# Fitting an antibody to an acidic lipocalin surface

Burying hydrophobic side chains among carboxylates is a delicate problem, because charged groups resist losing their water without a partner in return. The target here, a lipocalin family protein from an uncultured Rikenella species, poses that problem with aspartates and glutamates surrounding nonpolar residues on its strands.

Target sequence: MTWEVYKTYYADEEGSEWDDEYGVAAGCQSFLIITANGTGAMEDIDEGNKHTTSFTYEIESGYVTITDSYGDTERWTVKSLTDKGLVLESICGNETLAIYYKRIK

Starting antibody Fv: VH: EVQLVQSGAEVKKPGESLKISCQAFGYDFSYYYMEWIRQMPGQGLEWIGLIYPGNSKTNYNENFKGQATLSADKSSSTAYLQWSSLKASDTAMYFCARLKQGFLSKKFLDYWGQGTMVTVSS VL: DVVMTQTPLSLPVTPGEPASISCTSGQSLLDSNGNNYLHWYLQKPGQSPKLLIYKASNRASGVPDRFSGSGSGTDFTLKISRVEAEDVGVYFCSQFLKGTSTFGQGTKLEIK

Folding the sequences together gives this model.
């Protein structure tokens, strides 16, 4: 399955805004690739250059746990998962960050 | 192996400018934030700012805006710190450090340069 | 900026005895997913800082198991179960939120 970032959302005590801080500049694409064997990759494409970050993942009820090649493990809330969309969320203190993906494969 | 190699020590006079470098080895320089941190003699760590070399996006400690300028040269995998008008109180060890890229922004400083000592005296 | 406060600032220890360092942050570092974004660095004499503990409790590569981190939210502790002479240096807690890093004042551990 392949997902493409189409927007990011950031909110704190001052308000909310859209934010592309997650390695995607204006005019860049970011993809999340998930395989059935518990492996995946994030691909960033910037002016035709591709940077790939590989990971493993485990799915729990309402969460995904992602382990990178350094062994660092991140747990993310699956705010929404449908046949066409995925929303991952993290809240820390008064900050909310959400990544919005559309399914493309 | 990831390594950050900084330029050599400098002796400066008040009012002079500074440009020091941090060359990265062993990883994709454009895809990791680089932080700059200084340490006055016998003191703690003071965050100067960061740069994302891929697009040159910067964020600075407000106390150093107008003095510090961060830049990066992707072709040489080198980050730079510039300081426009040095004071004696800017005497410090200056470090670069890589901010580890997490899956979705869970970041800490996993590799540090050896430091560049800058002495500002009259 | 997130204020990080360390205690004690000076920690003389007899070799072979335990040591404990506290770090308090001005805001919670715990996210809704259970991650604590508090990190510990050790700066040995004459060296640059090196990552010791990340995300409150995870030892960095090559760090001996006598080092352990604990805590959640705003209160964190670094423990050394049995101090060795090579553990001398300054310990810093740190966070990175909202595109900024902040550091505690540092705790100087030395052999008495």
């Amino acid at each position: 399955m392949t997902w493409e970032v189409y927007k990011t959302y950031y909110a704190d005590e001052e308000g909310s805004e859209w934010d592309d801080e997650y390695g995607v500049a204006a005019g860049c694409q970011s993809f999340l690739i998930i395989t059935a064997n518990g492996t995946g990759a994030m691909e960033d494409i910037d002016e035709g250059n591709k940077h790939t970050t590989s990971f493993t993942y485990e799915i729990e009820s309402g969460y995904v746990t992602i382990t990178d090649s350094y062994g660092d493990t991140e747990r993310w809330t699956v705010k929404s998962l449908t046949d066409k969309g995925l929303v991952l969320e993290s809240i820390c203190g008064n900050e909310t960050l959400a990544i919005y993906y559309k399914r493309i494969k | 192996e990831v390594q950050l190699v900084q330029s050599g020590a400098e002796v400066k006079k008040p009012g002079e400018s500074l440009k020091i470098s941090c060359q990265a080895f062993g990883y994709d320089f454009s895809y990791y934030y680089m932080e700059w941190i200084r340490q006055m003699p016998g003191q703690g760590l003071e965050w100067i700012g960061l740069i994302y070399p891929g697009n040159s996006k910067t964020n600075y400690n407000e106390n150093f805006k107008g003095q510090a300028t961060l830049s990066a040269d992707k072709s040489s995998s080198t980050a730079y710190l510039q300081w426009s008008s040095l004071k004696a109180s800017d005497t410090a060890m200056y470090f670069c450090a890589r901010l580890k890229q997490g899956f979705l922004s869970k970041k800490f400083l996993d590799y540090w340069g050896q430091g560049t000592m800058v002495t500002v005296s009259s | 900026d997130v204020v990080m406060t360390q205690t004690p600032l000076s920690l003389p220890v007899t070799p072979g005895e335990p040591a404990s360092i506290s770090c308090t942050s001005g805001q919670s570092l715990l996210d809704s997913n259970g991650n604590n974004y508090l990190h510990w660095y050790l700066q040995k004499p004459g060296q640059s800082p090196k990552l010791l503990i990340y995300k409150a409790s995870n030892r960095a590569s090559g760090v001996p198991d006598r080092f352990s981190g604990s805590g959640s939210g705003t209160d964190f502790t670094l423990k050394i179960s049995r101090v060795e002479a090579e553990d001398v240096g300054v310990y810093f807690c740190s966070q990175f939120l909202k595109g900024t890093s902040t550091f505690g004042q540092g705790t100087k551990l030395e052999i008495k």

Every structure and binding outcome here is computed, and none is measured. Binder residues are marked heavy or light, and all others belong to the target. Numbering runs sequentially along each chain, following no antibody scheme. Each round is compared with the current lead, initially the starting design.

## Light CDR1 and the heavy CDR3 loop

Q: Is light D31R predicted to improve on the starting design?

A: No, it is a step backward. The aspartate hydrogen-bonds to target S90 and rests against C92. With arginine the complex cannot be modelled reliably, so poor fit of the longer, positive side chain is only a guess.

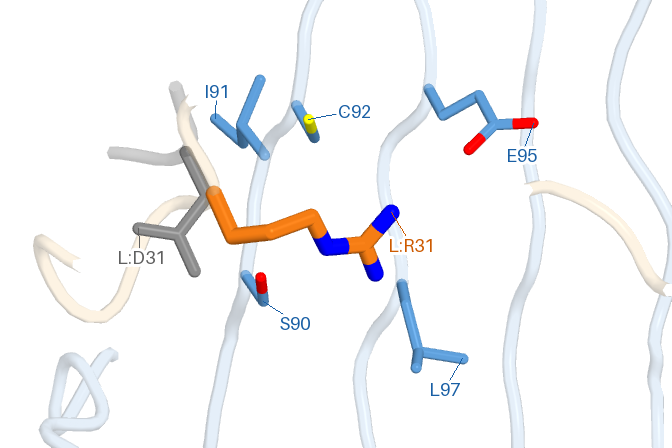
Light D31R is overlaid on the earlier pose near target S90, I91 and C92, with the old side chain gray, the new one orange and target residues blue. Here and below, any dashes link polar atoms that lie close in one sampled model; the text follows the consensus of the predictions, so the two can differ.

Q: Would you keep heavy K100H, heavy F103M and light N33Y together?

A: Either way; predicted binding hardly shifts, and the lead stays. Histidine replaces a salt bridge to target D68 with a hydrogen bond. Methionine keeps I66 but trades L32, F55 and L88 for M42 and W76. Tyrosine reaches Y63 while giving up backbone bonds to R75 and E89. Gains and losses may cancel.

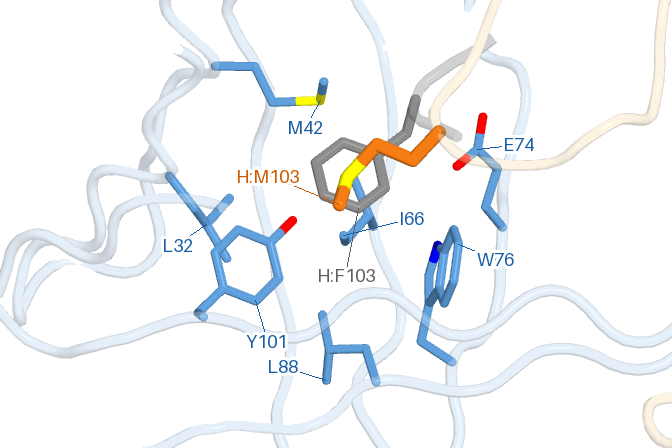
Heavy F103M is shown with target L32, M42, I66 and W76.

Q: Do heavy D28S and heavy F103L strengthen predicted binding?

A: Yes, and both carry forward. Serine gives up the aspartate's hydrogen bond to target H51, while leucine settles among L32, M42, I66 and W76. The pose shifts, and heavy S30 gains hydrogen bonds to D46. Less negative charge near D44 and D46 could help, as could leucine's fit, but their effects are not separated.

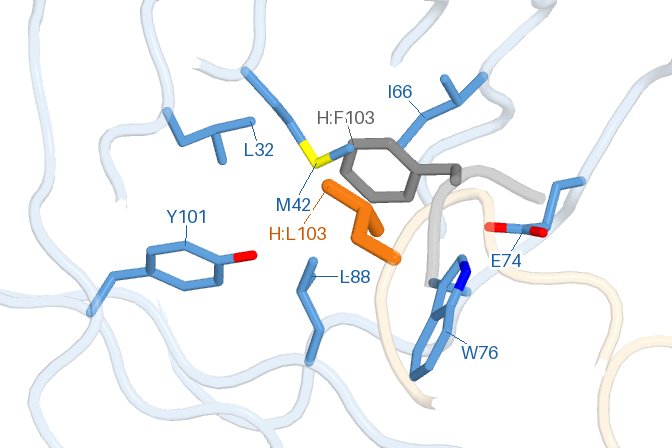
Heavy F103L is shown with target L32, M42, I66 and W76.

Q: What is the predicted verdict on light N33Y alone: tighter, looser or the same?

A: About the same, so the lead stands. The ring meets target Y63 and keeps a hydrogen bond to T77, but asparagine's backbone bonds to R75, T77 and E89 disappear. Light D31 and light S32 also lose bonds, suggesting an even trade.

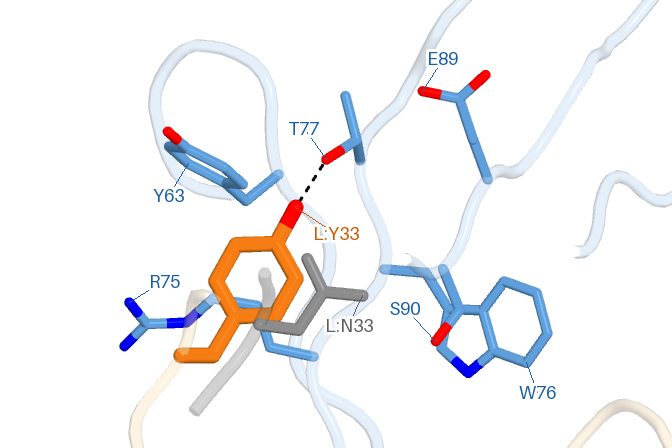
Light N33Y is shown with target Y63, R75, T77 and E89.

## The heavy-chain loops and their light-chain neighbors

Q: Is predicted binding up, down or flat after heavy Y33W, G54Y and G102E?

A: Down. Tryptophan loses the tyrosine's contacts with target W18 and D20, although the new heavy Y54 reaches C28. Glutamate lands near D68, D72 and E74, and the pose shifts. Repulsion is a plausible contributor, but the changes are not isolated.

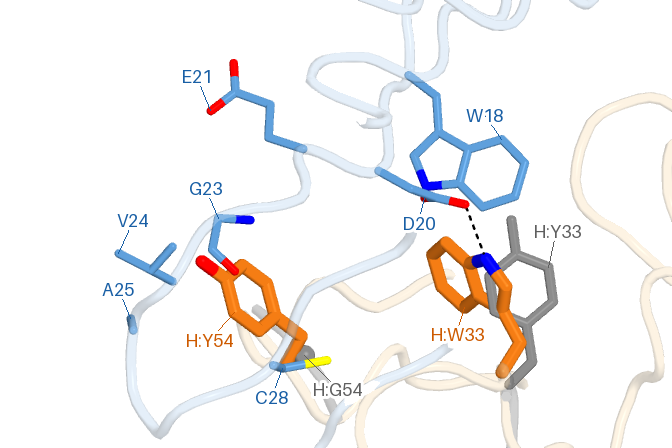
Heavy G54Y and Y33W are shown with target W18, D20 and C28.

Q: Are heavy L103W, heavy K106H and light F96N a predicted improvement?

A: No, they are a large step backward, with no dependable model of the complex. In the lead, heavy L103 occupies the nonpolar patch and heavy K106 pairs with target D68 and D72, while light F96 makes no lasting target contact. Crowding, lost charge or altered loop support could each contribute.

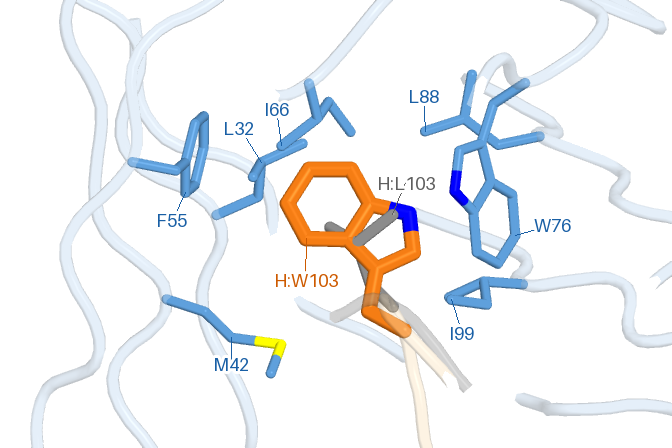
Heavy L103W is shown with target L32, M42, I66 and W76.

Q: Would you keep or drop heavy Y31F, heavy F108A and light K55R?

A: Keep them; predicted binding improves greatly, making this the current lead. Phenylalanine sheds hydrogen bonds to the backbone of target Q29 and I45, stays against Y22, C28, D44 and I45, and adds G23 and D46. Arginine preserves lysine's links to D72 and T73. Heavy position 108 has no persistent target contact in either form. These contacts do not explain so large a gain.

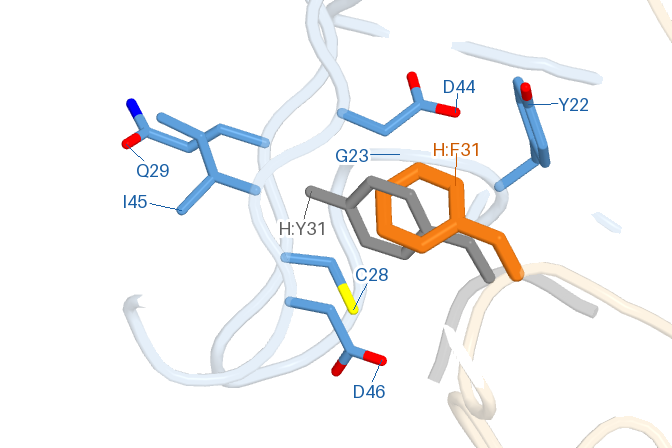
Heavy Y31F is shown with target Y22, C28, D44 and I45.

Q: Do heavy G54I, light L30V and light G99K strengthen modelled binding?

A: Yes, and all join the lead. Isoleucine lies against target Y22, G23 and C28, where glycine offered almost nothing. Lysine trades a backbone bond to Y10 for side-chain contact there and salt bridges with D19 and E21. Valine, like leucine, only grazes I91 and C92. Added packing and complementary charge probably share the gain.

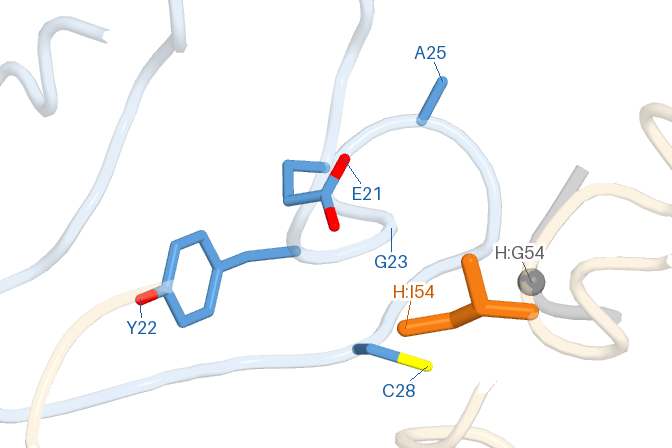
Heavy G54I is shown with target Y22, G23 and C28.

Q: Is heavy Y33E predicted to bind tighter, looser or the same?

A: Looser. This CDR1 tyrosine leans on target E21 and hydrogen-bonds to it. Glutamate instead sets one negative charge beside another, probably turning a favorable pairing into repulsion.

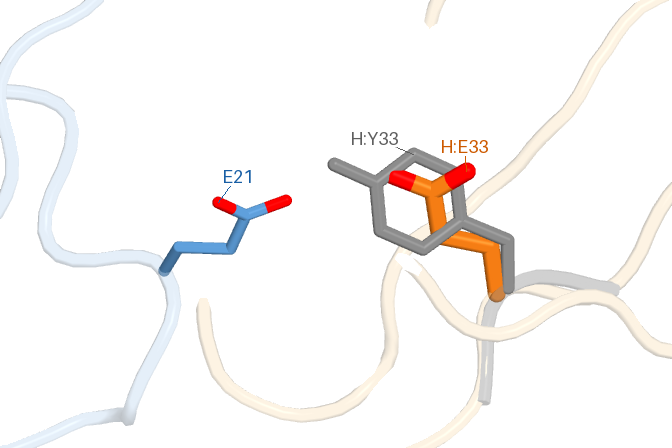
Heavy Y33E is shown with target E21.

Q: Does computed binding go up, down or stay flat with heavy Q101R, G102F and K107Y?

A: It stays flat, and the lead is unchanged. Arginine leaves target L97 to bond with Y22, and tyrosine swaps a salt bridge to E95 for a hydrogen bond to E74. Phenylalanine reaches M42 and I66 while heavy L103 loses L32 and I66, so these neighbors may be competing for the same surface.

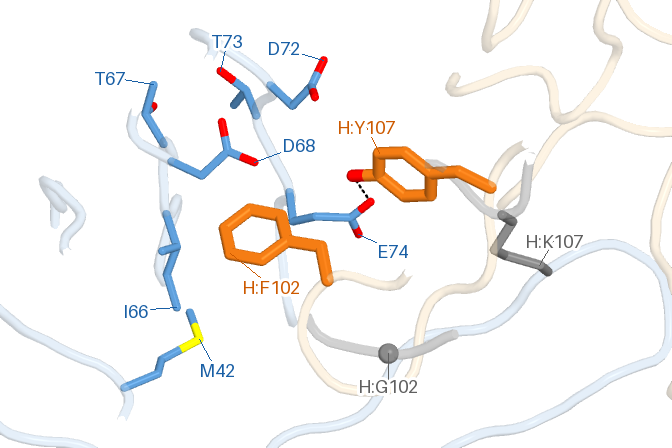
Heavy G102F and K107Y are shown with target M42, I66, D72 and E74, with the old binder overlaid on the new pose.

## The light-chain edge and the nonpolar patch

Q: Is light N33Y predicted to improve on the lead as it now stands?

A: Yes, and it carries forward. Tyrosine again sacrifices backbone bonds, but lies across target Y63, R75, W76 and T77, still hydrogen-bonding to T77. Light V30 also gains a backbone bond to G93. Since this change was neutral earlier, its value seems to depend on its surroundings.

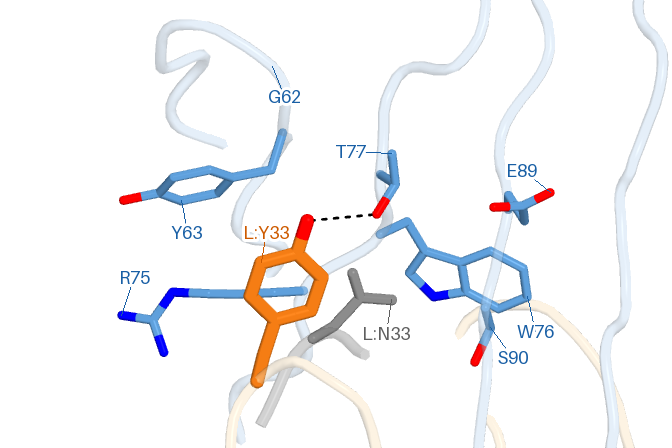
Light N33Y is shown with target Y63, R75, W76 and T77.

Q: Would you keep or drop light Y54E?

A: Drop it; predicted binding suffers badly. This framework tyrosine touches and hydrogen-bonds to target D72, whereas glutamate confronts it with like charge. New salt bridges from heavy K106 to D68 and D72 apparently cannot compensate.

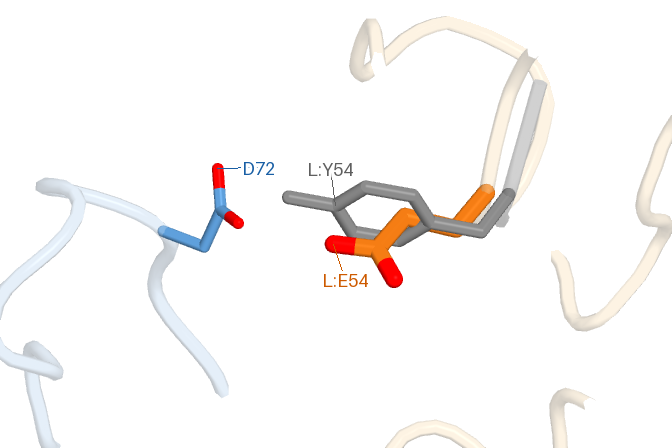
Light Y54E is shown with target D72.

Q: Do heavy L103F and light Y33N strengthen predicted binding?

A: No, it gets much weaker. Phenylalanine adds target L32, F55 and L88 to leucine's partners, and asparagine regains its backbone bonds but leaves Y63. The bond from light V30 to G93 disappears. Both changes undo parts of earlier gains, and the extra contacts evidently do not guarantee a better fit.

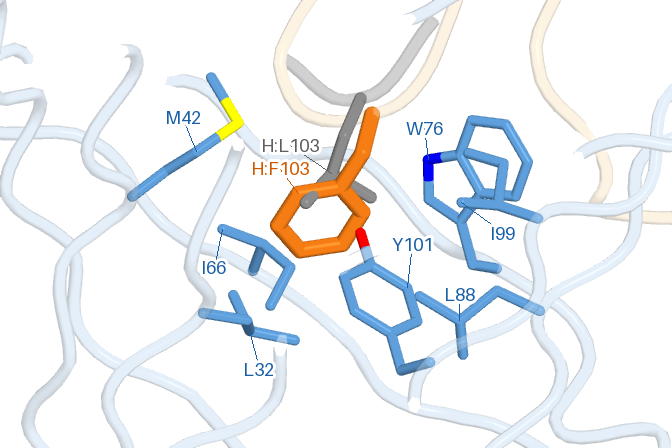
Heavy L103F is shown with target L32, M42, I66 and L88.

Q: What is the modelled verdict on light S28E: tighter, looser or the same?

A: Looser. Both side chains merely brush target G93, so the contacts offer no explanation. Added negative charge near an acidic target is one possibility.

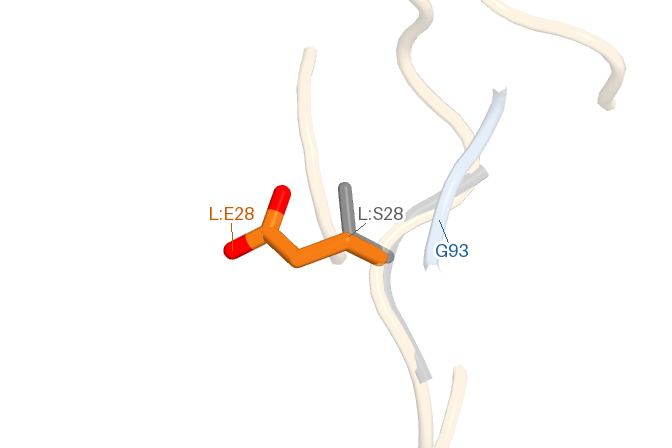
Light S28E is shown with target G93.

## The CDR1 and CDR2 loops

Q: Is predicted binding up, down or flat after heavy F31Y, heavy Y33V and light R55I?

A: Down. Heavy Y31 recovers backbone bonds to target Q29 and I45 but leaves C28. Valine loses hold of E21, and isoleucine loses arginine's bond to the T73 backbone. Those polar losses may outweigh the recovered bonds.

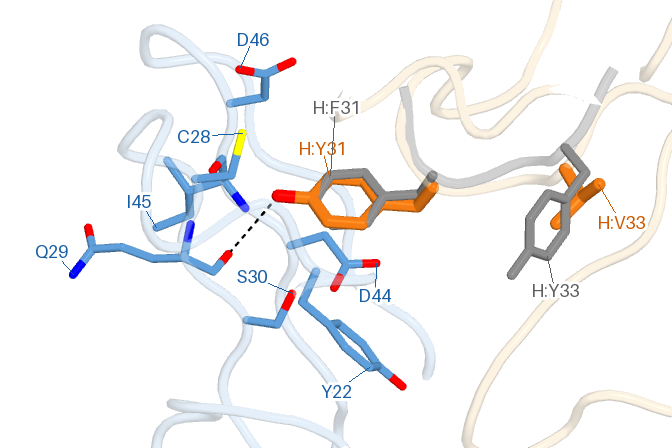
Heavy F31Y and Y33V are shown with target Y22, C28, Q29 and I45.

Q: Are heavy S30H, I54W and L103M predicted to improve on the current lead?

A: No, they fall far behind. Histidine keeps serine's bond to target D46 and adds C28. Tryptophan leaves Y22 and C28 for D20 and E21, and heavy Y52 loses its bond to E21. Methionine keeps leucine's nonpolar partners but loses the backbone bond to Y22. Bulk may disturb this target loop, though no single change can be blamed.

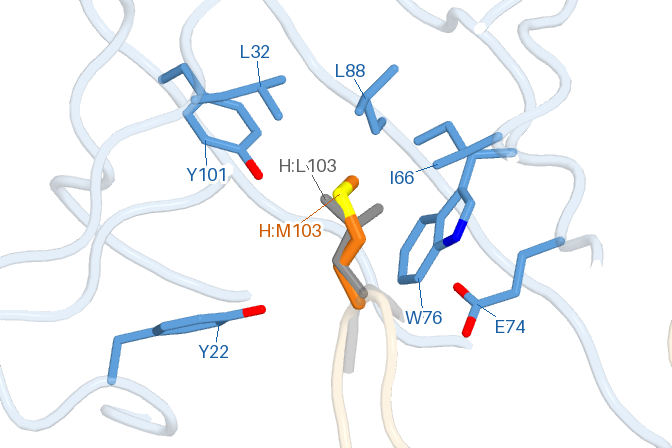
Heavy L103M is shown with target Y22, I66 and W76.

Q: Would you keep or drop heavy Y52L with light R55G?

A: Drop them; predicted binding falls sharply. Leucine still touches target E21 but has no hydroxyl to bond with its backbone, and glycine cannot reach T73. Losing polar anchors on both chains probably loosens the fit.

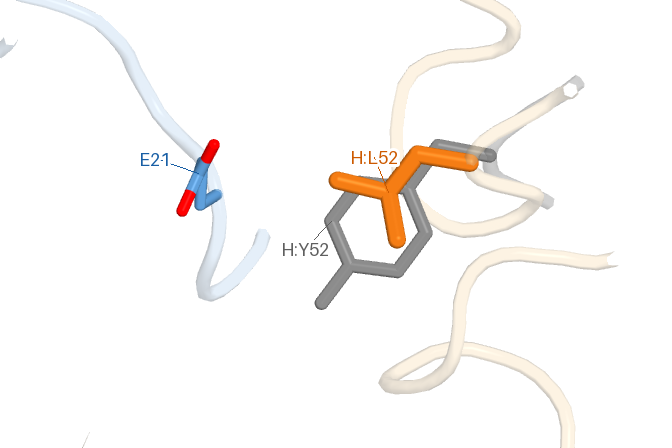
Heavy Y52L is shown with target E21.

## What the target wants

The best design comes from round 11 and is predicted to bind far better than the start, with a confidently modelled interface. It carries heavy D28S, Y31F, G54I, F103L and F108A, and light L30V, N33Y, K55R and G99K.

Final sequence: VH: EVQLVQSGAEVKKPGESLKISCQAFGYSFSFYYMEWIRQMPGQGLEWIGLIYPINSKTNYNENFKGQATLSADKSSSTAYLQWSSLKASDTAMYFCARLKQGLLSKKALDYWGQGTMVTVSS VL: DVVMTQTPLSLPVTPGEPASISCTSGQSLVDSYGNNYLHWYLQKPGQSPKLLIYRASNRASGVPDRFSGSGSGTDFTLKISRVEAEDVGVYFCSQFLKKTSTFGQGTKLEIK

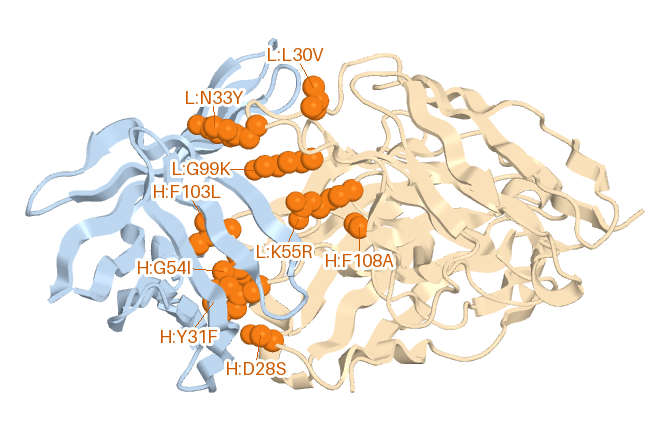
The whole final complex shows the target in pale blue, the binder in pale orange and the changed side chains as orange spheres.

The predictions favor leucines at heavy 103 and 104 against the nonpolar surface of target M42, F55, I66 and W76, with heavy F31 and heavy I54 beside C28. Light Y33 suits the surface from Y63 to R75, W76 and T77, given the right neighbors.

The acidic rim favors hydrogen-bond donors and positive charge: heavy Y33 and Y52 at target E21, heavy S30 at D46, light Y54 at D72, light R55 at the T73 backbone, and light K99 at D19. The clearest predictions argue against glutamate at heavy 33, light 28 or light 54, and against arginine at light 31. On weaker evidence from combined changes, they also discourage large aromatic rings at heavy 54 and 103, and stripping the polar groups from heavy 52 and light 55.